# Substitutions in a minibinder against riboflavin synthase

The target is bacterial riboflavin synthase.

Target sequence: MFTGIVEEVGEVAKVERKGMAALLGVRTKFARELKDGDSVCVNGVCLTVIAVQSPLFWVEAVEETMARTNLGFLKVGDKVNLERALPATGRLGGHFVQGHVDGTGVIAGITPRLRSKIMRIRTPQELMPFIVPKGSIAVDGVSLTVVECGADWFTVSLIPFTLEHTTLGLRKVGDVVNLEVDILAKYVHHLLQGWTPPPSGDRLRQLL

Starting binder sequence: SKERKRFVRRILRKVQNYYRITKKSYKKFYKEVKREWDSLSEMKREHDEQLLEMYRSYLEWAEEIIDFIKSLL

Folding the sequences together gives this model.
């Protein structure tokens, strides 16, 4: 279980393709604290550590992960958001992040707002029913609050801390980001698809 | 029908479980922020306040969902 609070921006040190899958060697300050079998989110993708060779840890990204997430685009030198599974003594925050990416979006705009930035993300139509204003979403493993939604996009506000401590401050228009929608929105949607028409109106009525 | 109510109750239990875990995590985080407040930078205080607000908003959202699901029973 993860919180969407990025602990460190790590670096891809090695990429070893194995057919359609890959082994990723990722550099992190906390590599010595990891053990084989530990879970680490890499850009919001929950992966299992298969080896530790400090300052690197190694994970395997299977074919589906490479095809369905931005991990398939990673090259040596690329930066990634890292979060370890529930630290024993660390701060907990954000919302539930399972590390199960639901799809990818494309950054369509970045607009400065005083000390923050508004990021617009073009989003697959199938994810839009789960994304509502003031709701939660994980973008590359970063827990964020949705500001606005359109037909195939949503916006988030990136405050200075987020810009300085995650890869979101390094992103540009056209970049592909991993999206994980709110698990509670999934449960409500699942409930309503069985016997209730799609909603209109307020946040809950948008899901009905 | 009895099948529909069983399905609704199953979803309710899952949402209530997520709510309980999130509320426990919020209470723990709130205490940590309060304890460390005077030693935090302005940037970190702003970030932690945003996270606390995200927790509150999410808990309120979950409460609305729980009330809605209960109304279907």
């Amino acid at each position: 279980m993860f919180t969407g609070i990025v602990e460190e921006v790590g670096e891809v040190a090695k990429v070893e393709r194995k057919g359609m899958a890959a082994l990723l060697g990722v550099r992190t300050k906390f590599a010595r604290e990891l053990k084989d079998g530990d879970s680490v989110c890499v850009n919001g993708v929950c992966l299992t550590v298969i080896a530790v060779q400090s300052p690197l840890f190694w994970v395997e990204a299977v074919e589906e992960t490479m095809a369905r997430t931005n991990l398939g685009f990673l090259k040596v030198g690329d930066k990634v958001n890292l979060e370890r599974a529930l630290p024993a003594t660390g701060r907990l925050g954000g919302h539930f992040v399972q590390g199960h990416v639901d799809g990818t979006g494309v950054i369509a705009g970045i607009t400065p707002r005083l000390r923050s930035k508004i990021m617009r993300i073009r989003t697959p139509q199938e994810l839009m029913p789960f994304i509502v204003p003031k709701g939660s979403i994980a973008v590359d493993g970063v827990s964020l609050t949705v500001v606005e939604c359109g037909a195939d996009w949503f916006t988030v506000s990136l405050i200075p801390f987020t810009l300085e401590h995650t890869t979101l401050g390094l992103r540009k228009v056209g970049d592909v980001v991993n999206l994980e929608v709110d698990i509670l929105a999934k449960y409500v949607h699942h409930l309503l698809q069985g016997w209730t028409p799609p909603p209109s109106g307020d946040r809950l009525r948008q899901l009905l | 029908s009895k099948e529909r109510k069983r399905f609704v109750r199953r979803i309710l239990r899952k949402v209530q479980n997520y709510y309980r875990i999130t509320k426990k995590s919020y209470k723990k985080f709130y205490k940590e922020v309060k304890r460390e407040w005077d030693s935090l930078s302005e940037m970190k205080r702003e970030h932690d306040e945003q996270l606390l607000e995200m927790y509150r908003s999410y808990l309120e959202w979950a409460e609305e969902i729980i009330d809605f699901i209960k109304s279907l029973l």

All structures and changes in binding described here are a computer model's predictions, not laboratory measurements.

## Candidate 1: V15->F/H47->W

In the starting binder, our first parent sequence, V15 on helix 1 rests against target L184 and Y187, and H47 on helix 2 against target I159 and F161. Enlarging both makes computed binding fall sharply. The model cannot place this binder reliably; crowding is plausible, but the pair does not tell us where.

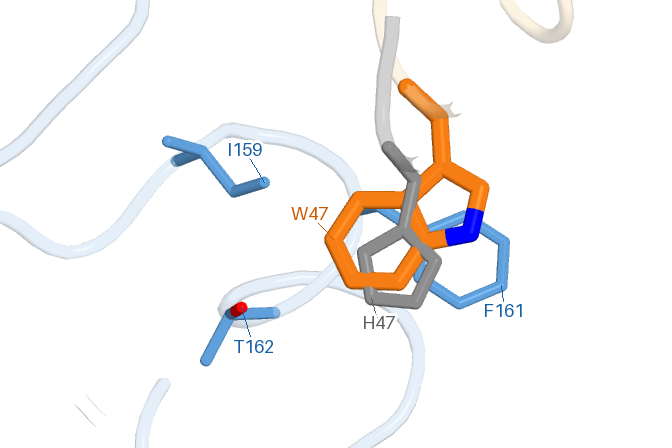
H47->W near target I159, F161 and T162, with the old side chain gray, the new one orange and target residues blue. Throughout, dashed lines are the polar contacts of just the one model drawn; a bond that most other predictions lack is treated as absent in the text.

## Candidate 2: E36->W/L40->F

Neither binder E36, on helix 1, nor L40, in the loop, keeps steady contact with the target. Making both aromatic is predicted to weaken binding. No dependable complex emerges, so contacts cannot explain the loss.

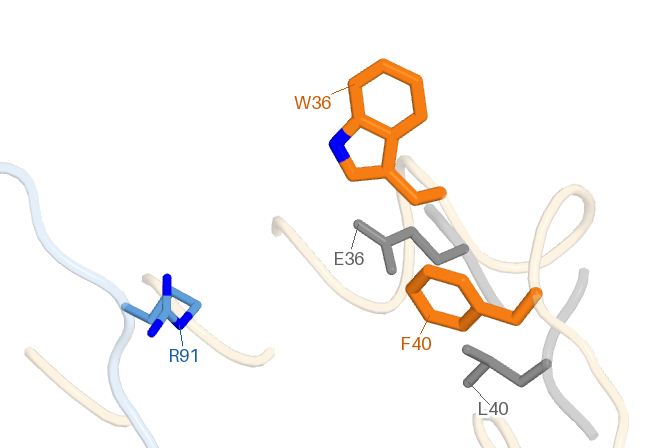
E36->W/L40->F, shown with target R91.

## Candidate 3: S25->V/M54->Q

Binder S25 on helix 1 grazes target L92, while M54 on helix 2 lies on target strand residues S143 and L144. Predicted affinity hardly moves, and the parent sequence stays. V25 packs against target L92 and Q54 hydrogen-bonds to target T145, but binder F68 loses target L204. Gains and losses may cancel.

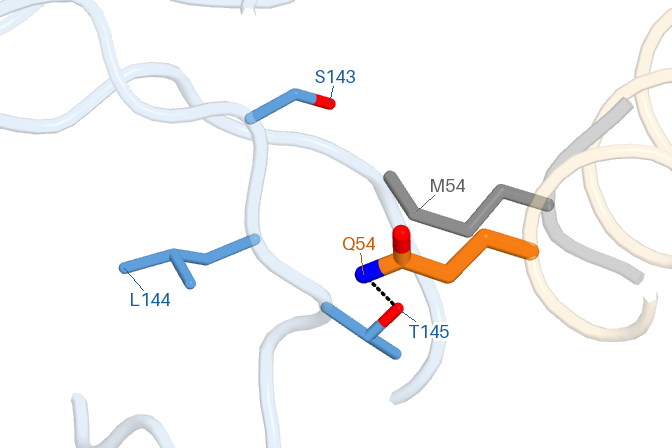
M54->Q beside target S143, L144 and T145.

## Candidate 4: T22->I/M43->Q

Binder T22 on helix 1 has no lasting target partner, whereas M43 on helix 2 meets target P160, F161 and E164. Computed binding goes down, and the binder's placement becomes uncertain. Polar glutamine may suit the proline and phenylalanine rings less well than methionine, though T22->I could also be responsible.

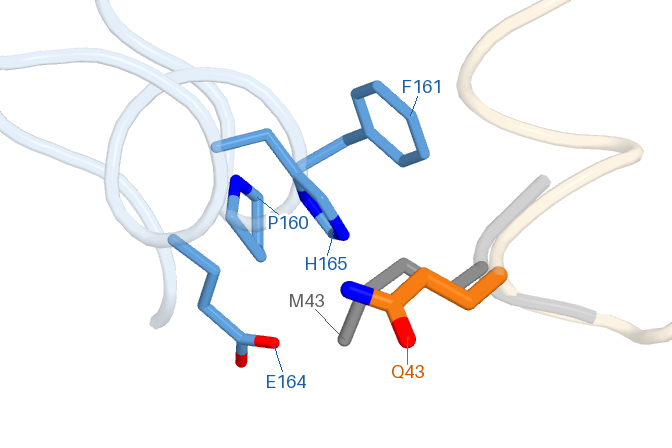
M43->Q, laid onto the parent's pose, with target P160, F161, E164 and H165.

## Candidate 5: Y18->W/E36->D

On binder helix 1, Y18 leans on target I183 and Y187, while E36 has no regular partner. This candidate is less likely to bind, by the model, which finds no convincing arrangement. Tryptophan may be too bulky here, or aspartate, a poorer helix former than glutamate, may unsettle the helix.

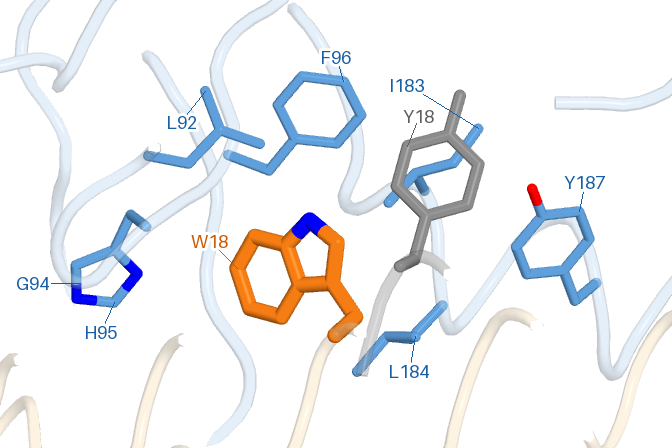
Y18->W among target residues including F96, I183, L184 and Y187.

## Candidate 6: V15->F

Binder V15, which touches target L184 and Y187, now changes alone. Predicted affinity falls steeply, leaving no reliable bound structure. This substitution is therefore enough for a loss like that of candidate 1, probably because the ring cannot fit against the target helix where valine does. The effect of H47->W remains unknown.

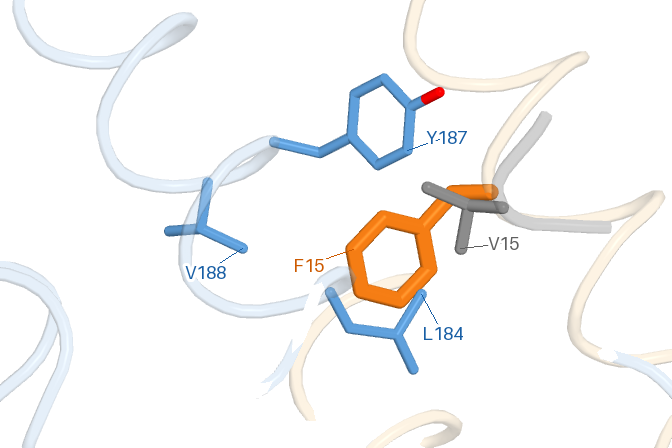
V15->F beside target L184, Y187 and V188.

## Candidate 7: S57->N

Binder S57 on helix 2 only brushes target K134. With asparagine, computed binding goes up, and this becomes the parent sequence. N57 touches the lysine just as lightly. Its longer, polar side chain may suit that neighborhood, but the contacts do not explain the gain.

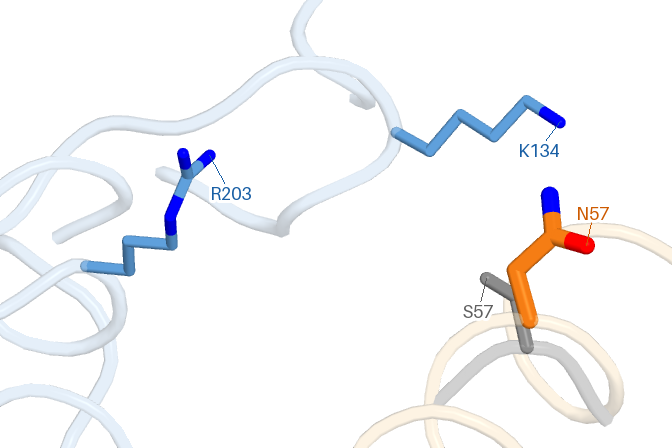
S57->N with target K134 and R203.

## Candidate 8: E46->D/H47->Q

On binder helix 2, E46 forms a salt bridge with target R115, and H47 sits against target I159 and F161. The pair is predicted to weaken binding. Q47 keeps the histidine's partners, but D46 loses the bridge and only skims target I159. Aspartate, one carbon shorter, may lack the necessary reach, although losing the ring at 47 could matter too.

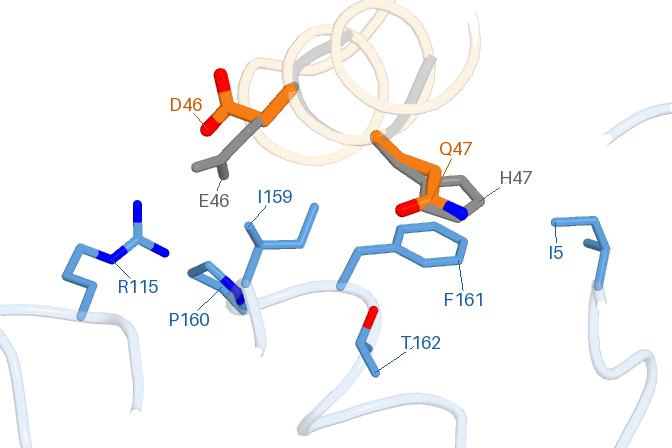
E46->D/H47->Q with target residues including R115, I159 and F161.

## Candidate 9: R4->F/V8->F

Early in binder helix 1, R4 contacts target W195 and V8 contacts target L191. Computed binding is essentially unchanged, so neither substitution is kept. F8 covers both of those target residues, while F4 merely grazes target G194. Elsewhere, binder Y58 and W61 lose hydrogen bonds to target D182, and W61 gains one to the backbone of target L207, suggesting an even trade.

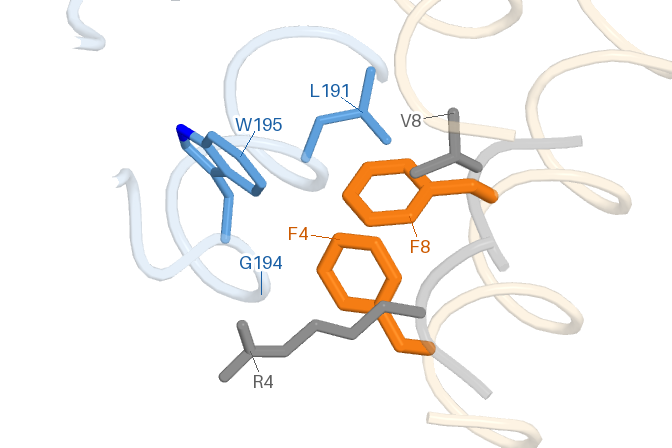
R4->F/V8->F near target L191, G194 and W195.

## Candidate 10: N57->D/L72->F

Binder N57 lightly touches target K134, and L72, at the end of helix 2, meets target L191 and W195. Predicted affinity falls. F72 retains both partners, but D57 makes no steady contact, and binder W61 loses its hydrogen bond to target D182. Either substitution could be responsible. Notice that placing an acid near a lysine does not guarantee a salt bridge.

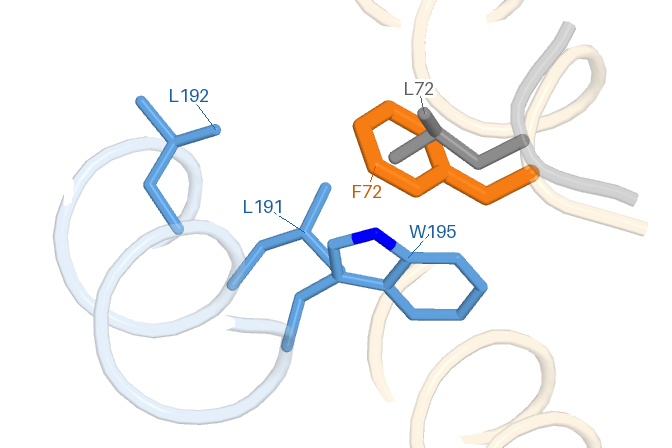
L72->F beside target L191, L192 and W195.

## Candidate 11: M43->L/M54->I

In the parent sequence, M43 reaches target F161 and E164, and M54 covers target S143 and L144. Replacing both lowers computed binding. L43 loses steady contact, I54 shifts to target G94, and binder Y58 and F68 also give up some packing. Branched side chains, though hydrophobic, may lack methionine's flexible reach at one or both sites.

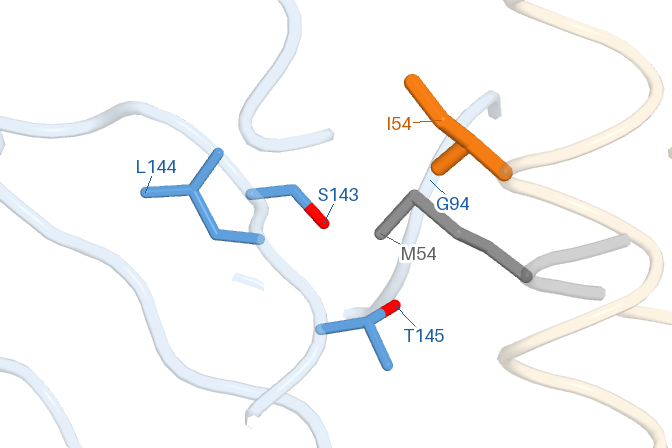
M54->I with target G94, S143, L144 and T145.

## Candidate 12: F7->H/Q50->Y

Binder F7 on helix 1 lies against target H190 and L191, and Q50 on helix 2 against target I159. The model rates this candidate more likely to bind, and both substitutions join the parent sequence.

H7 packs against target H190 and hydrogen-bonds to it. Y50 keeps target I159 while hydrogen-bonding to the backbone of target T145, and binder E46 picks up target P160. Each new ring combines packing with a polar bond, a plausible source of the gain, though we cannot divide the credit.

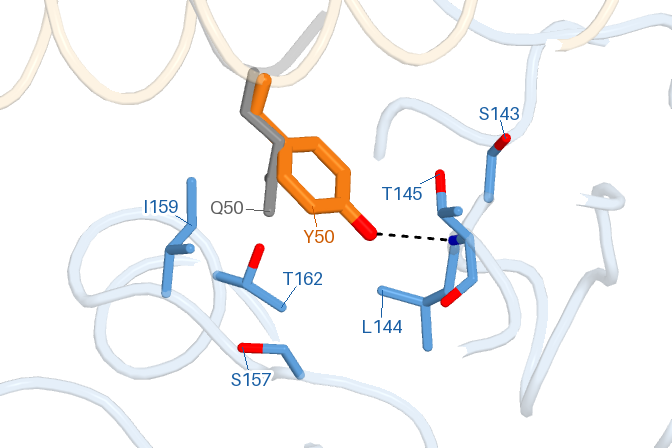
Q50->Y among target residues including L144, T145 and I159.

## Candidate 13: V8->Y/Y58->S

Binder V8 now scarcely reaches target L191. Y58 on helix 2 contacts target H95, S136, D182 and L184, with a hydrogen bond to the aspartate. Predicted affinity rises, and both substitutions are carried forward.

Y8 settles against target L191, while S58 only brushes target S136 and L184. Contacts along helix 1 rearrange: H7 now bonds to the backbone of target H190, I11 trades target Y187 for H190, V15 loses target L184, and K28 gains target L92. Better packing at 8, room freed at 58, or both may let the binder seat more favorably. Even a residue with many contacts can be replaceable.

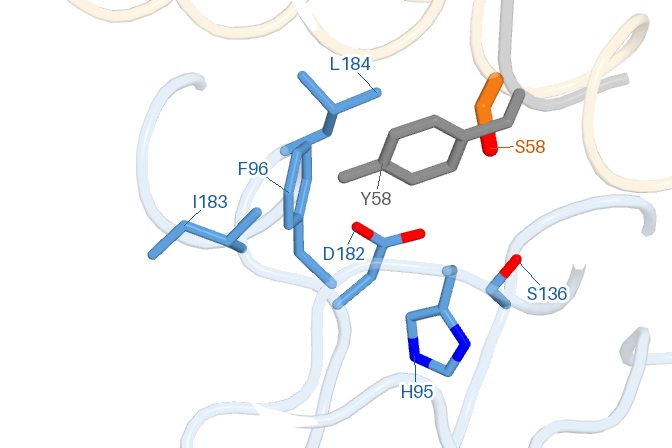
Y58->S with target residues including H95, S136, D182 and L184.

## Candidate 14: K14->E/M43->I

Binder K14 on helix 1 rests on target Y187, and M43 on target P160, F161 and E164. Computed binding holds level, and the parent sequence stands. E14 still meets the tyrosine, suggesting that this contact depends more on the side chain's carbons than on its charge. I43 keeps target P160 and F161, which may be the packing that matters.

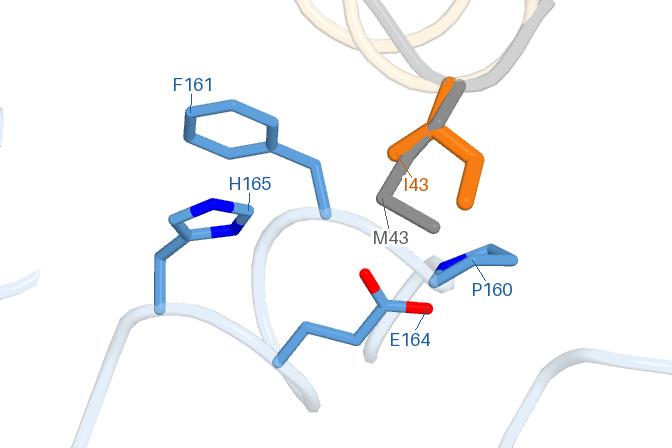
M43->I near target P160, F161, E164 and H165.

## Candidate 15: F29->A/E32->P

On binder helix 1, F29 packs against target loop residue L92, which E32 touches only faintly. Together the substitutions are predicted to weaken binding. A29 still reaches that leucine, but P32 and binder K28 do not, and a new salt bridge from binder E42 to target R115 fails to compensate. Proline may disrupt the helix, and alanine offers much less hydrophobic surface than phenylalanine.

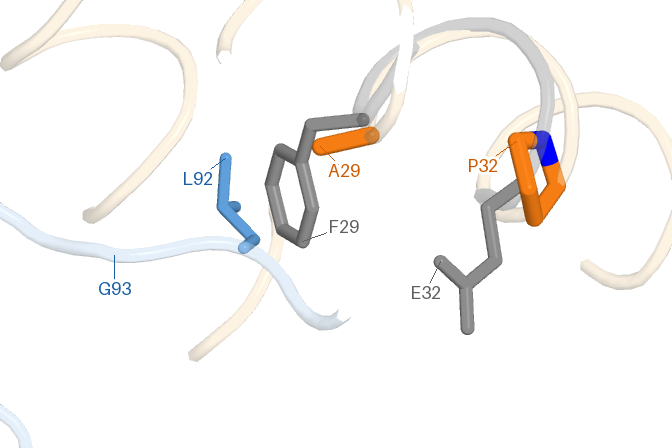
F29->A/E32->P beside target L92 and G93.

## Candidate 16: H47->Y

Binder H47 lies against target I159 and F161. Tyrosine leaves predicted affinity about where it was and is not adopted. Y47 keeps both partners, and binder M54 adds target G94. This patch seems to accept either ring without rewarding the larger one.

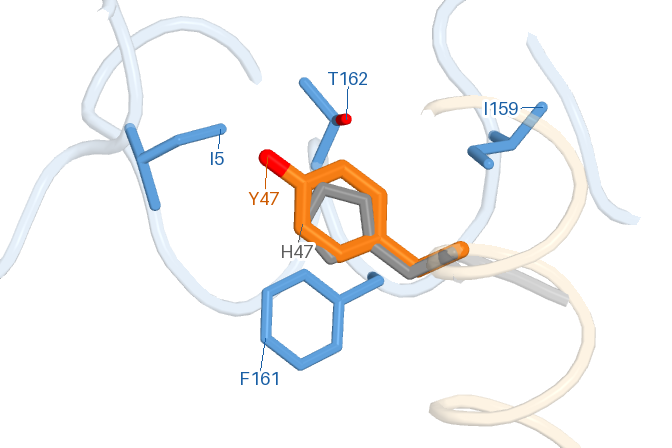
H47->Y with target I5, I159, F161 and T162.

## Candidate 17: I11->N/E46->W

Binder I11 on helix 1 touches target H190 and L191; E46 pairs with target R115 and rests on target I159 and P160. The model sees little difference in binding, so the parent sequence is retained. N11 hydrogen-bonds to the histidine and keeps the leucine, while W46 packs against all the glutamate's partners. Broad packing may replace the salt bridge, or other gains, such as a bond from binder N57 to the backbone of target K134, may offset its loss.

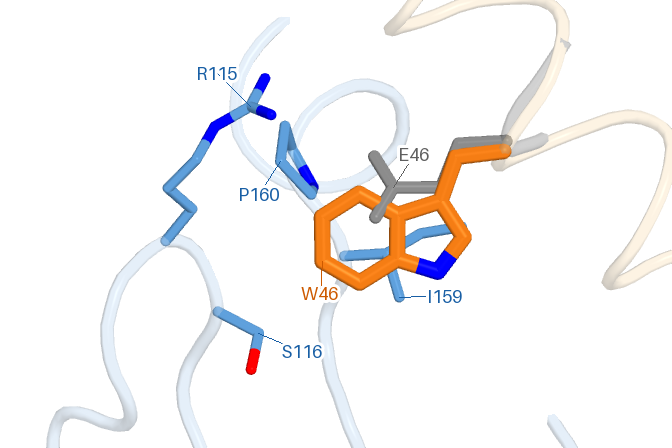
E46->W near target R115, S116, I159 and P160.

## What this target wants from a binder

The best design is candidate 13, which carries F7->H/V8->Y/Q50->Y/S57->N/Y58->S. Its computed binding is far above that of the start, and its interface is modelled with confidence.

Final sequence: SKERKRHYRRILRKVQNYYRITKKSYKKFYKEVKREWDSLSEMKREHDEYLLEMYRNSLEWAEEIIDFIKSLL

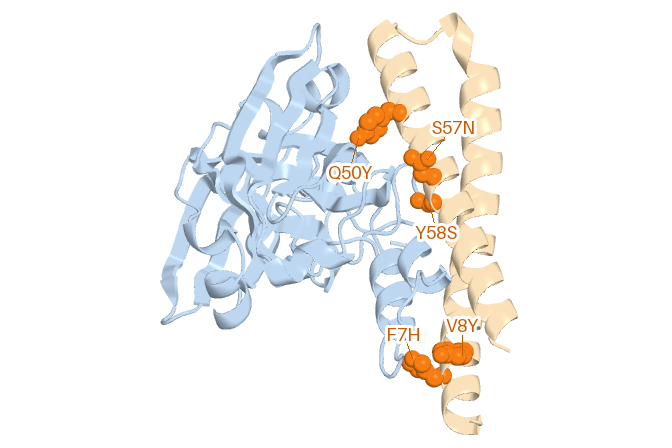
The final complex, with the target pale blue, the binder pale orange and side chains that differ from the start as orange spheres.

Along binder helix 1, the predictions favor a hydrogen-bonding histidine at 7 and tyrosine at 8, facing target H190 and L191, although each was tested with a second substitution. Position 15 should stay compact beside target Y187. Binder Y18 supplies a ring against target F96, I183 and L184, and F29 another against target L92.

Along helix 2, they favor a hydrophobic residue at 43 that reaches target P160 and F161, a side chain at 46 long enough to meet target R115, and a ring at 47. The preferred set continues with tyrosine at 50, bonding to the backbone of target T145, a long unbranched residue at 54, asparagine at 57 and, alongside Y8, serine at 58. Binder W61, I65, F68 and I69, never varied, cover a hydrophobic surface that includes target L184, V188, L191 and L207.

The predictions argue most clearly against phenylalanine at binder position 15. Paired substitutions also suggest avoiding aspartate at 46 or 57, tryptophan at 18, proline within helix 1, and added aromatic bulk at 36 and 40.